The starting design is a 72-residue minibinder that rests its first and third helices against a largely helical surface of the target, a clathrin/coatomer adaptor adaptin-like N-terminal domain-containing protein from Gossypium.

Target sequence: MKTQSGELEKNEEYRQMLIQAIHSCAIKFPEVASTVVHLMMDFLGDSNVASAIDVIVVFREIIETNPKLRASIITQLLDTFY

Starting design: DYEELFIKLVAADSSKEAIKVADRYENKSEKKINSSGKSEKEKKFAKDKLVKHMKNLRTKFEIQLAKEEAAN

Predicted structure:
């Protein structure tokens, strides 16, 4: 029974494409970066490890391009988890 | 546990430090799995999954590290 496994892989591809598109928007339009962080938090709620890894990479790249957001992002993460 | 890892990886000052954080977490998690009350089959499955995900994570950070080094 590979249909469910194939659907999970397809959903993973769509999720990764969506995450990348959201990341590109945050780079291109820095004023929406905090909104992007909030949206990315929803992906963490899905308990999908592959999505969590991609989200970590996106957050690090947002901080790299927008260093002023580092404190805000870390604070939001702390509030979300604790 | 994953929450602390996530925050530490996001907060790491460099990709090199992020790789160190991941390495420490993998070692800690493997020990936790080994000391669990789960069957040997369940432990093997968990360790294989951990190794696979941590390899994926390190690969992504190694790409970032190469980018950082090329910028210098």
């Amino acid at each position: 029974m590979k249909t469910q496994s194939g659907e999970l892989e397809k959903n993973e591809e769509y999720r990764q494409m969506l995450i990348q598109a959201i990341h590109s928007c945050a780079i291109k339009f820095p004023e929406v970066a905090s909104t992007v962080v909030h949206l990315m938090m929803d992906f963490l709620g899905d308990s999908n490890v592959a999505s969590a890894i991609d989200v970590i990479v996106v957050f690090r790249e947002i901080i790299e391009t927008n260093p002023k957001l580092r404190a805000s992002i870390i604070t939001q993460l702390l509030d979300t988890f604790y | 546990d994953y929450e602390e890892l996530f925050i530490k990886l996001v907060a790491a000052d460099s990709s090199k430090e992020a790789i160190k954080v991941a390495d420490r977490y993998e070692n800690k998690s493997e020990k936790k799995i080994n000391s669990s009350g789960k069957s040997e089959k369940e432990k093997k499955f968990a360790k294989d999954k951990l190794v696979k995900h941590m390899k994926n994570l390190r690969t992504k950070f190694e790409i970032q590290l190469a980018k950082e080094e090329a910028a210098n």

On binder helix 1, Phe6, Ile7, Leu9 and Val10 cover a hydrophobic patch that includes target Ile56, Phe59, Leu77 and Phe81. The following loop offers backbone hydrogen bonds to target Arg60, and its Asp13 pairs with target Arg70. Binder helix 3 lies across target Val49, Ile53 and Val57, adding polar contacts through its own Lys60 and Gln64.

All structures and effects on binding here are computed predictions, not measurements. Each step mutates the working design, meaning the best design found up to that point.

## Step 1: V10Q

With V10Q present, the binder's hold on the target is predicted to loosen. Val10, on binder helix 1, nestles among target Ile56, Phe59, Ile74 and Leu77. The glutamine variant has no reliable bound arrangement, but a likely cost is burying a polar amide among side chains that cannot hydrogen-bond to it. Valine stays.

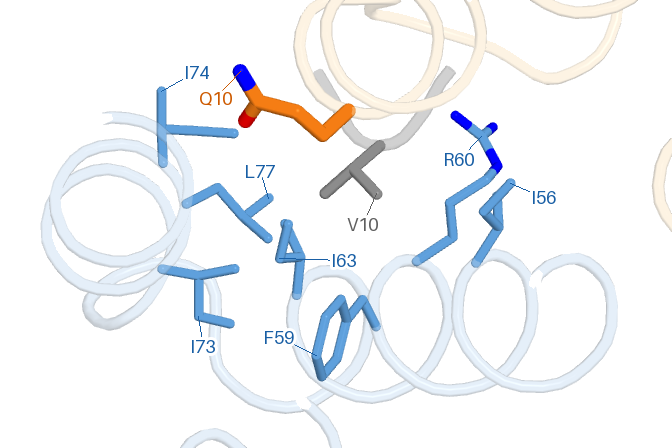
V10Q laid onto the earlier pose near target Ile56, Phe59, Ile74 and Leu77, with the old side chain gray, the new one orange and target residues blue. The close-ups each come from a single predicted structure, whose polar contacts are dashed; only those that persist from model to model count as bonds in the text.

## Step 2: V10Y

For V10Y, the prediction is greatly reduced binding. Tyrosine offers more nonpolar surface than glutamine, yet this variant cannot be placed with confidence either. Its ring and hydroxyl probably do not fit the space that valine fills beside target Ile74 and Leu77, and the mutation is dropped.

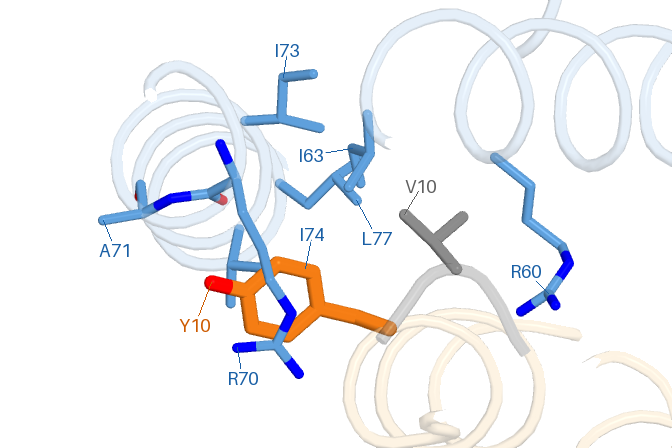
V10Y laid onto the earlier pose, near target Ile63, Ile73, Ile74 and Leu77.

## Step 3: A18Q

Against the working design, A18Q likely loses on predicted binding. Ala18, on binder helix 2, only grazes target Arg60, and the variant's position is uncertain. A longer side chain might crowd the arginine, although so faint a contact explains little. Alanine is retained.

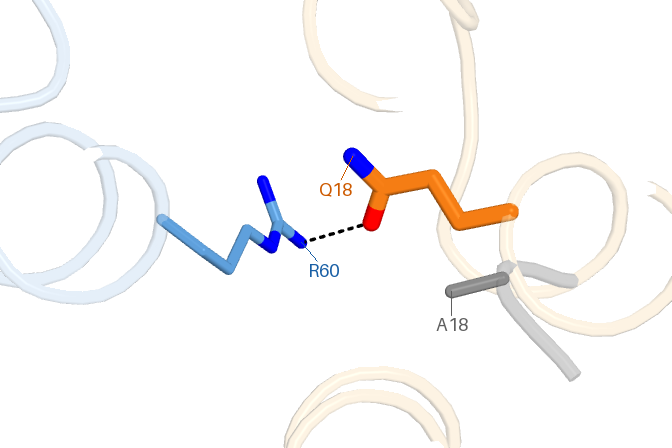
A18Q beside target Arg60.

## Step 4: Q64A

Once Q64A is made, the binder's grip is expected to weaken. Gln64 reaches from binder helix 3 to hydrogen-bond with target Arg60. A methyl group cannot make that bond, which may be why no dependable complex emerges with alanine. Glutamine remains.

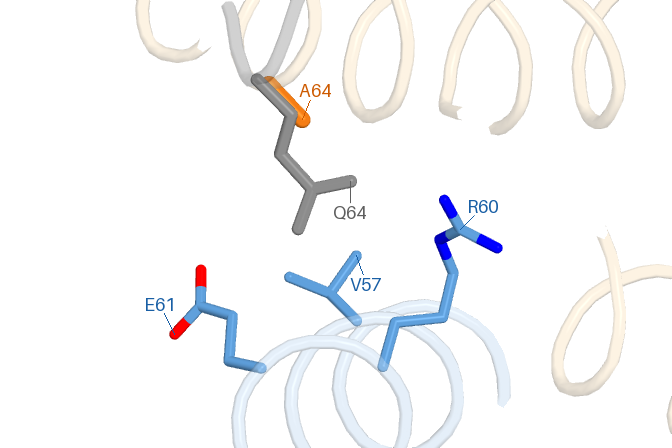
Q64A with target Val57, Arg60 and Glu61.

## Step 5: S14W

The computed effect of S14W is reduced binding. Ser14 lies in the binder loop after helix 1, where its backbone hydrogen-bonds to target Arg60. The variant's placement is unresolved; plausibly, the bulky indole is hard to accommodate where the loop approaches the target. The working design is unchanged.

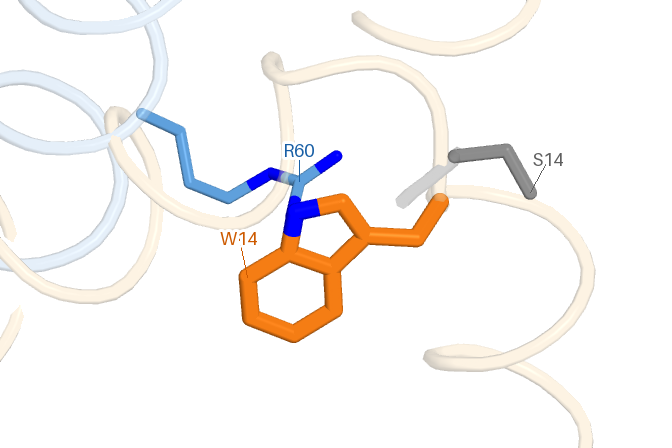
S14W laid onto the earlier pose, next to target Arg60.

## Step 6: K60F

Compared with the working design, K60F is predicted to lose on binding. Lys60 on binder helix 3 does double duty: its hydrocarbon stem lies against target Ile53 and Val57, while its amino group forms a salt bridge with target Asp54. Phenylalanine yields no trustworthy pose, perhaps because a rigid, neutral ring can imitate only the nonpolar part. Lysine is kept.

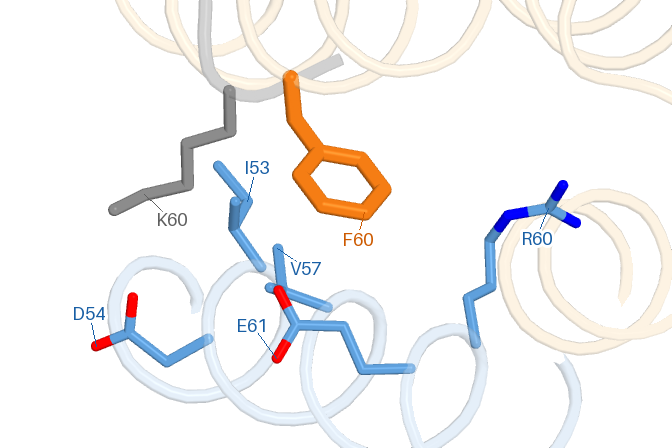
K60F with target Ile53, Asp54 and Val57.

## Step 7: E3P

Provided E3P is present, the modelled hold on the target tightens. Glu3, near the start of binder helix 1, leans on target Phe81, and proline does the same. Binder Tyr2 gains contact with target Val49, while binder Phe6 gives up target Leu44, Val55 and Phe59.

Proline is well tolerated in the first turn of a helix, and its nonpolar ring suits an aromatic neighbor. Either property, or the rearranged packing, could account for the gain. E3P enters the working design.

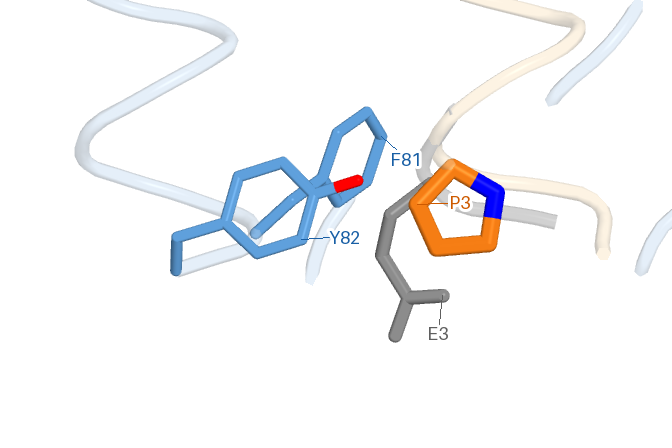
E3P beside target Phe81 and Tyr82.

## Step 8: V51S

For V51S, the prediction is essentially unchanged binding. Neither valine nor serine at this position on binder helix 3 makes lasting contact with the target, so the interface probably does not sense the added polarity. The mutation is not carried forward.

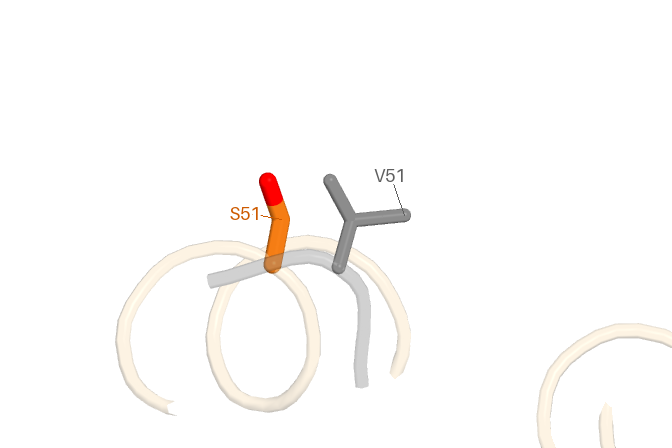
V51S, with no target residue close enough to be drawn.

## Step 9: K60H

Set against the working design, K60H likely falls behind in predicted binding. Histidine merely brushes target Ile53 and Val57, and the salt bridge to target Asp54 disappears. Binder Phe6 recovers its contacts with target Leu44, Val55 and Phe59, without making up the difference. Together with K60F, this suggests that the site needs lysine's reach and positive charge, and Lys60 stays.

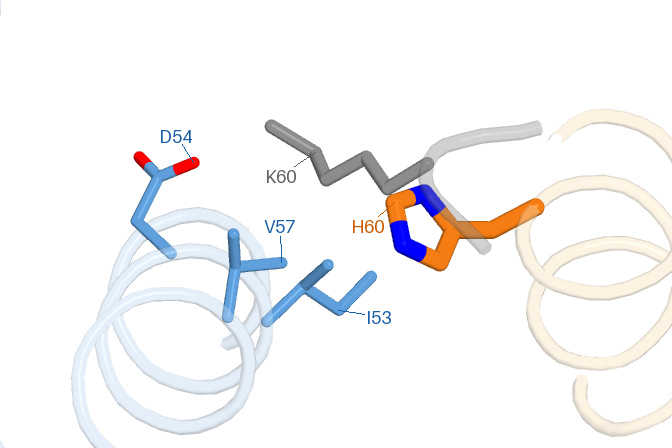
K60H with target Ile53, Asp54 and Val57.

## Step 10: D1G

With D1G in place, the binder is expected to hold more tightly. Its first residue has no persistent target contact as either aspartate or glycine, so the contacts do not explain the improvement. D1G joins E3P in the working design.

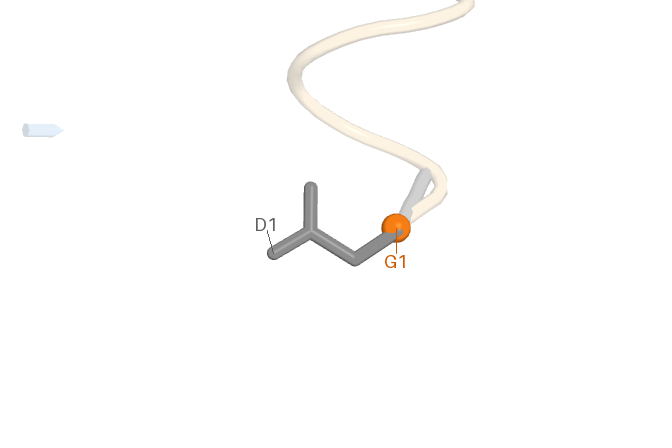
D1G, with no target residue near enough to be shown.

## Step 11: Y2R

The predicted call on Y2R is weaker binding. Tyr2 on binder helix 1 rests against target Val49, which arginine scarcely reaches. Elsewhere, binder Val10 gains contact with target Ile74, and binder Gln64 trades target Glu61 for Arg60. An aromatic ring is probably a better cover for the target's valine than a flexible, charged chain. Tyrosine is retained.

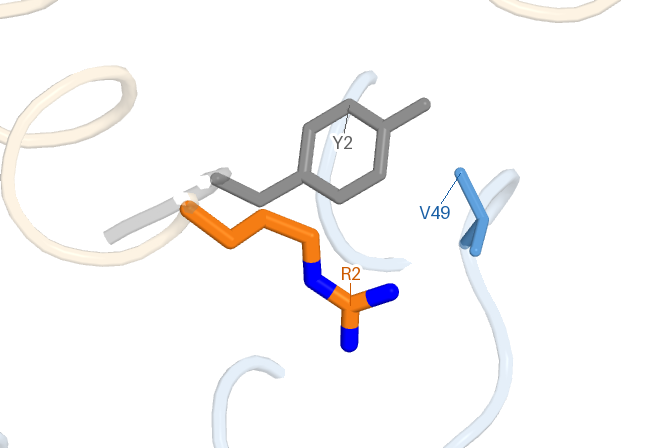
Y2R beside target Val49.

## Step 12: I7V

Against the working design, I7V likely ties on predicted binding. Ile7 on binder helix 1 touches target Leu78, Phe81 and Tyr82. Valine, one carbon smaller, keeps Leu78 and Phe81 but loses Tyr82, and binder Gln64 parts from target Glu61. The lost contacts appear dispensable here, but with no gain, isoleucine stays.

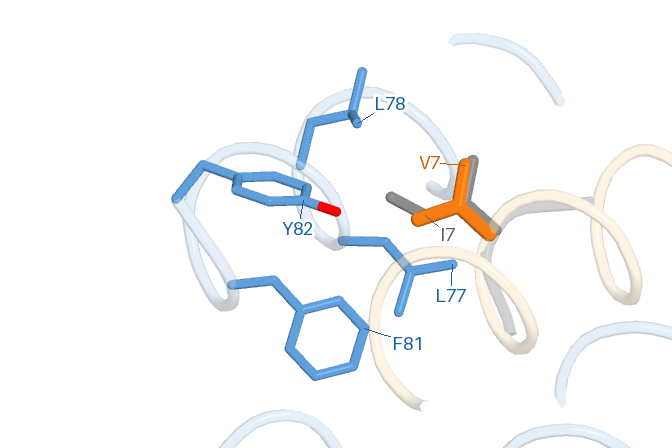
I7V with target Leu77, Leu78, Phe81 and Tyr82.

## Step 13: S14E

When S14E is present, the computed hold loosens sharply. Glutamate might seem a natural partner for target Arg60, but it hardly touches that residue, and the backbone hydrogen bond made by serine is gone. Binder Asn56 also loses target Ile53, and binder Gln64 no longer lies against target Glu61. The larger side chain may unsettle the loop and, through it, the seating of helix 3. The mutation is discarded.

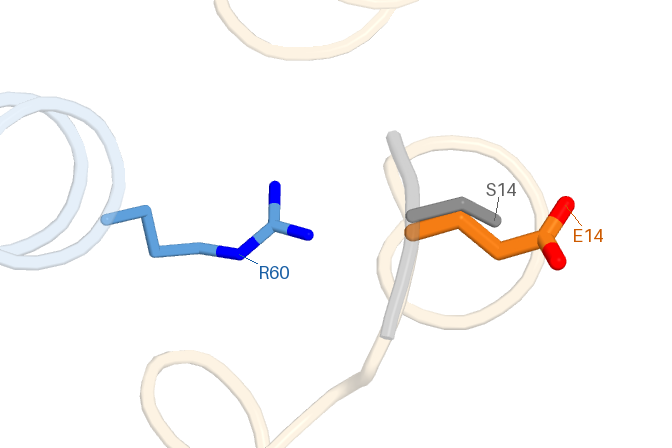
S14E next to target Arg60.

## Step 14: L9I

L9I is predicted to do little to binding. At this position on binder helix 1, isoleucine preserves both leucine's contact with target Ile56 and the backbone hydrogen bond to target Arg60. Binder Val10 and Ala12 gain backbone bonds to target Arg70, while Val10 loses target Phe59. The isomers seem to serve about equally well, and leucine remains.

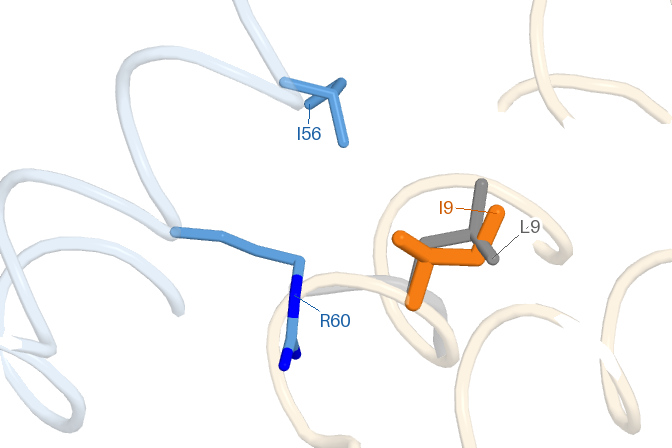
L9I with target Ile56 and Arg60.

## Step 15: H53V

Relative to the working design, H53V is expected to lose on binding. His53 on binder helix 3 sits against target Val49, and so does its replacement, leaving no changed contact to explain the decline. Valine's smaller size or lower helix propensity may contribute. Histidine is kept.

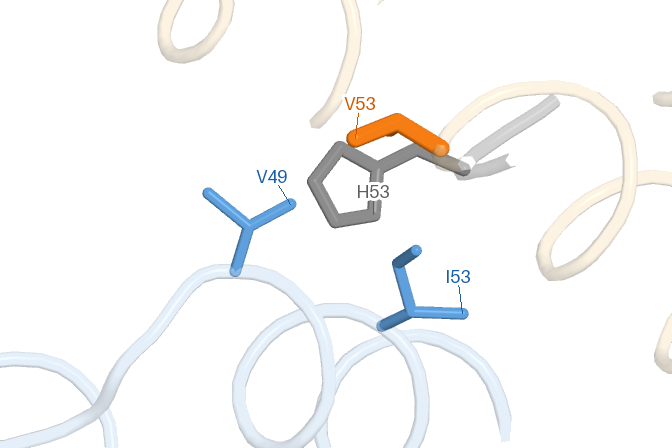
H53V with target Val49 and Ile53.

## Step 16: F61L

Provided F61L is present, the predicted grip strengthens. Phenylalanine and leucine both lie against target Arg60 from binder helix 3, so the differences appear elsewhere. Binder Val10 and Ala12 gain backbone hydrogen bonds to target Arg70, Val10 gains contact with target Ile74, and binder Ser14 loses its backbone bond to Arg60.

The smaller leucine may let the end of helix 1 settle more favorably. The Arg70 bonds are unlikely to be the whole reason, since they also appear with L9I, which ties. F61L is carried forward.

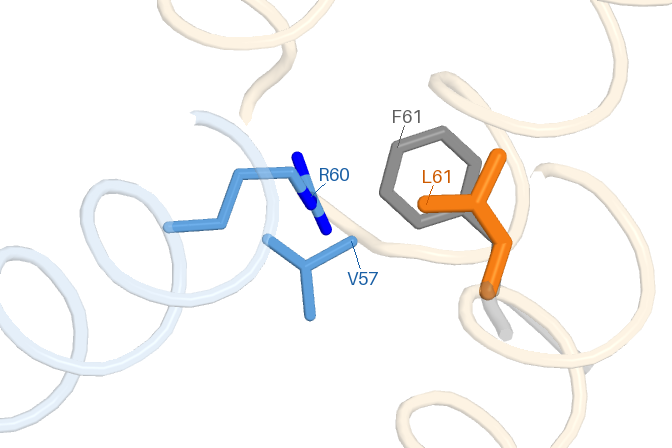
F61L with target Val57 and Arg60.

## Step 17: S14H

For S14H, the computed result is reduced binding. Binder Ser14 now only skims target Arg60, whereas histidine lies against target Arg70 and the binder shifts. Binder Glu17 forms a salt bridge with Arg70, and binder Val21 meets target Ala71. In exchange, binder Ile7 loses target Phe81, and the backbone bonds from binder Val10 and Ala12 to Arg70 break. The new contacts apparently do not repay these losses, so serine stays.

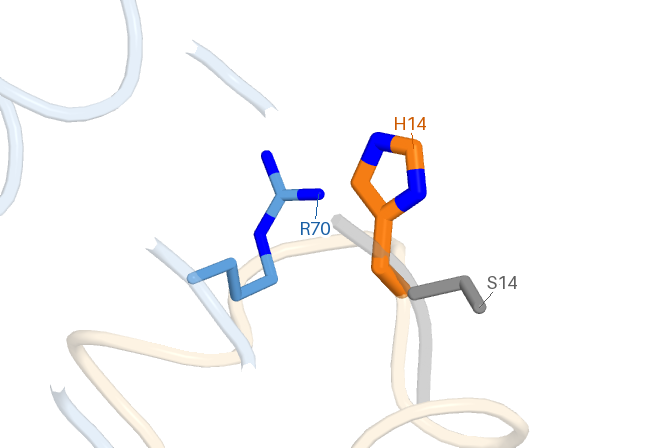
S14H near target Arg70, with the old binder laid onto the new pose.

## Step 18: S14Y

Against the working design, S14Y likely loses heavily on predicted binding. Serine's light touch on target Arg60 gives way to a complex that cannot be modelled reliably. Tryptophan, glutamate, histidine and tyrosine differ in chemistry but are all larger than serine, which suggests that this loop position needs a small residue. Ser14 is retained.

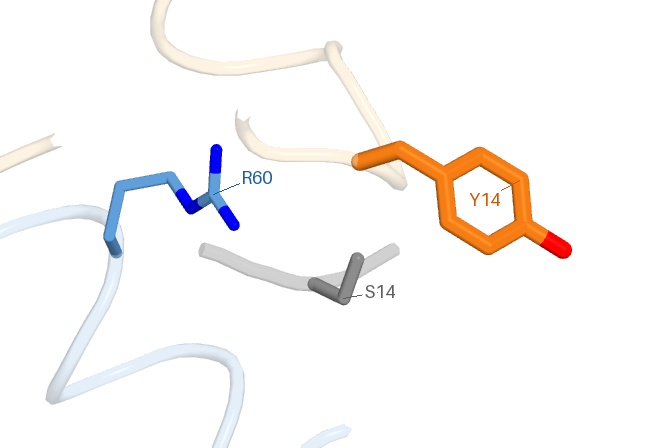
S14Y beside target Arg60.

## Step 19: L61E

With L61E present, the hold on the target is predicted to slacken greatly. Glutamate keeps leucine's contact with target Arg60 and even adds a salt bridge to it. Although some other contacts form, binder Ser15 loses its hydrogen bond to Arg60, binder Gln64 loses its bond to the backbone of target Val57, and binder Ile7 leaves target Phe81. Stripping water from a carboxylate and disturbing its neighbors probably costs more than the ion pair returns. Leucine stays.

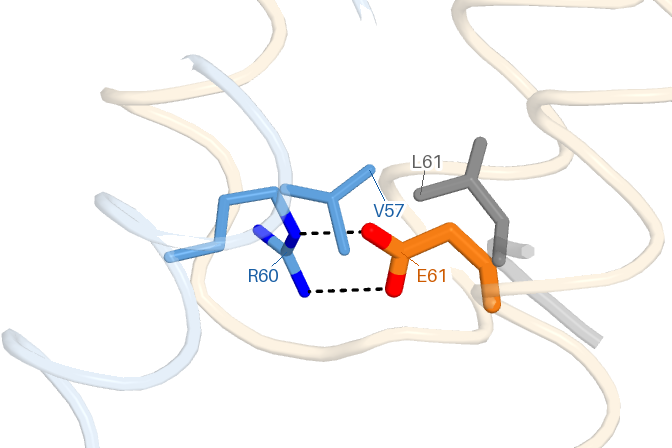
L61E with target Val57 and Arg60.

## The resulting design

The best design overall carries D1G, E3P and F61L, and its predicted binding is far better than that of the starting design, with a confidently modelled interface.

Final design: GYPELFIKLVAADSSKEAIKVADRYENKSEKKINSSGKSEKEKKFAKDKLVKHMKNLRTKLEIQLAKEEAAN

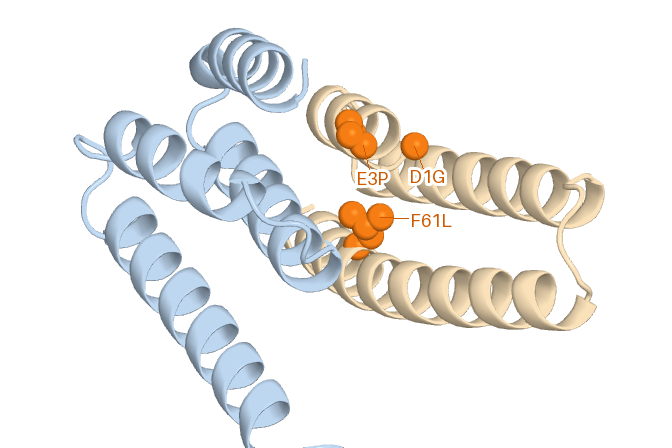
The whole final complex, with the target pale blue, the binder pale orange and the side chains that differ from the start as orange spheres.

## What this target wants from a binder

The predictions favor a nonpolar face on binder helix 1. Tyr2 covers target Val49, Pro3 meets target Phe81, and Phe6, Ile7, Leu9 and Val10 spread over the patch around target Ile56 and Leu77. Positions 7 and 9 tolerate a similar aliphatic residue, whereas position 10 does best with compact, hydrophobic valine. Glycine is preferred to aspartate at position 1, for no evident interfacial reason.

Around the following loop, the favored design offers backbone hydrogen bonds and Asp13 to target Arg70, offers Ser15 to target Arg60, and keeps a small serine at position 14. On helix 3, the predictions favor histidine at 53 against target Val49, lysine at 60 to pair with target Asp54, leucine at 61 against target Arg60, and a hydrogen-bonding glutamine at 64. Binder Leu57 covers target Ile53, though, like Phe6, Asp13 and Ser15, it is not tested by mutation.

They disfavor polar or bulky residues at binder position 10, larger ones at 14 and 18, rings at 60, arginine at 2, valine at 53 and alanine at 64. Glutamate near target Arg60 fares especially poorly at both 14 and 61, even where it forms a salt bridge.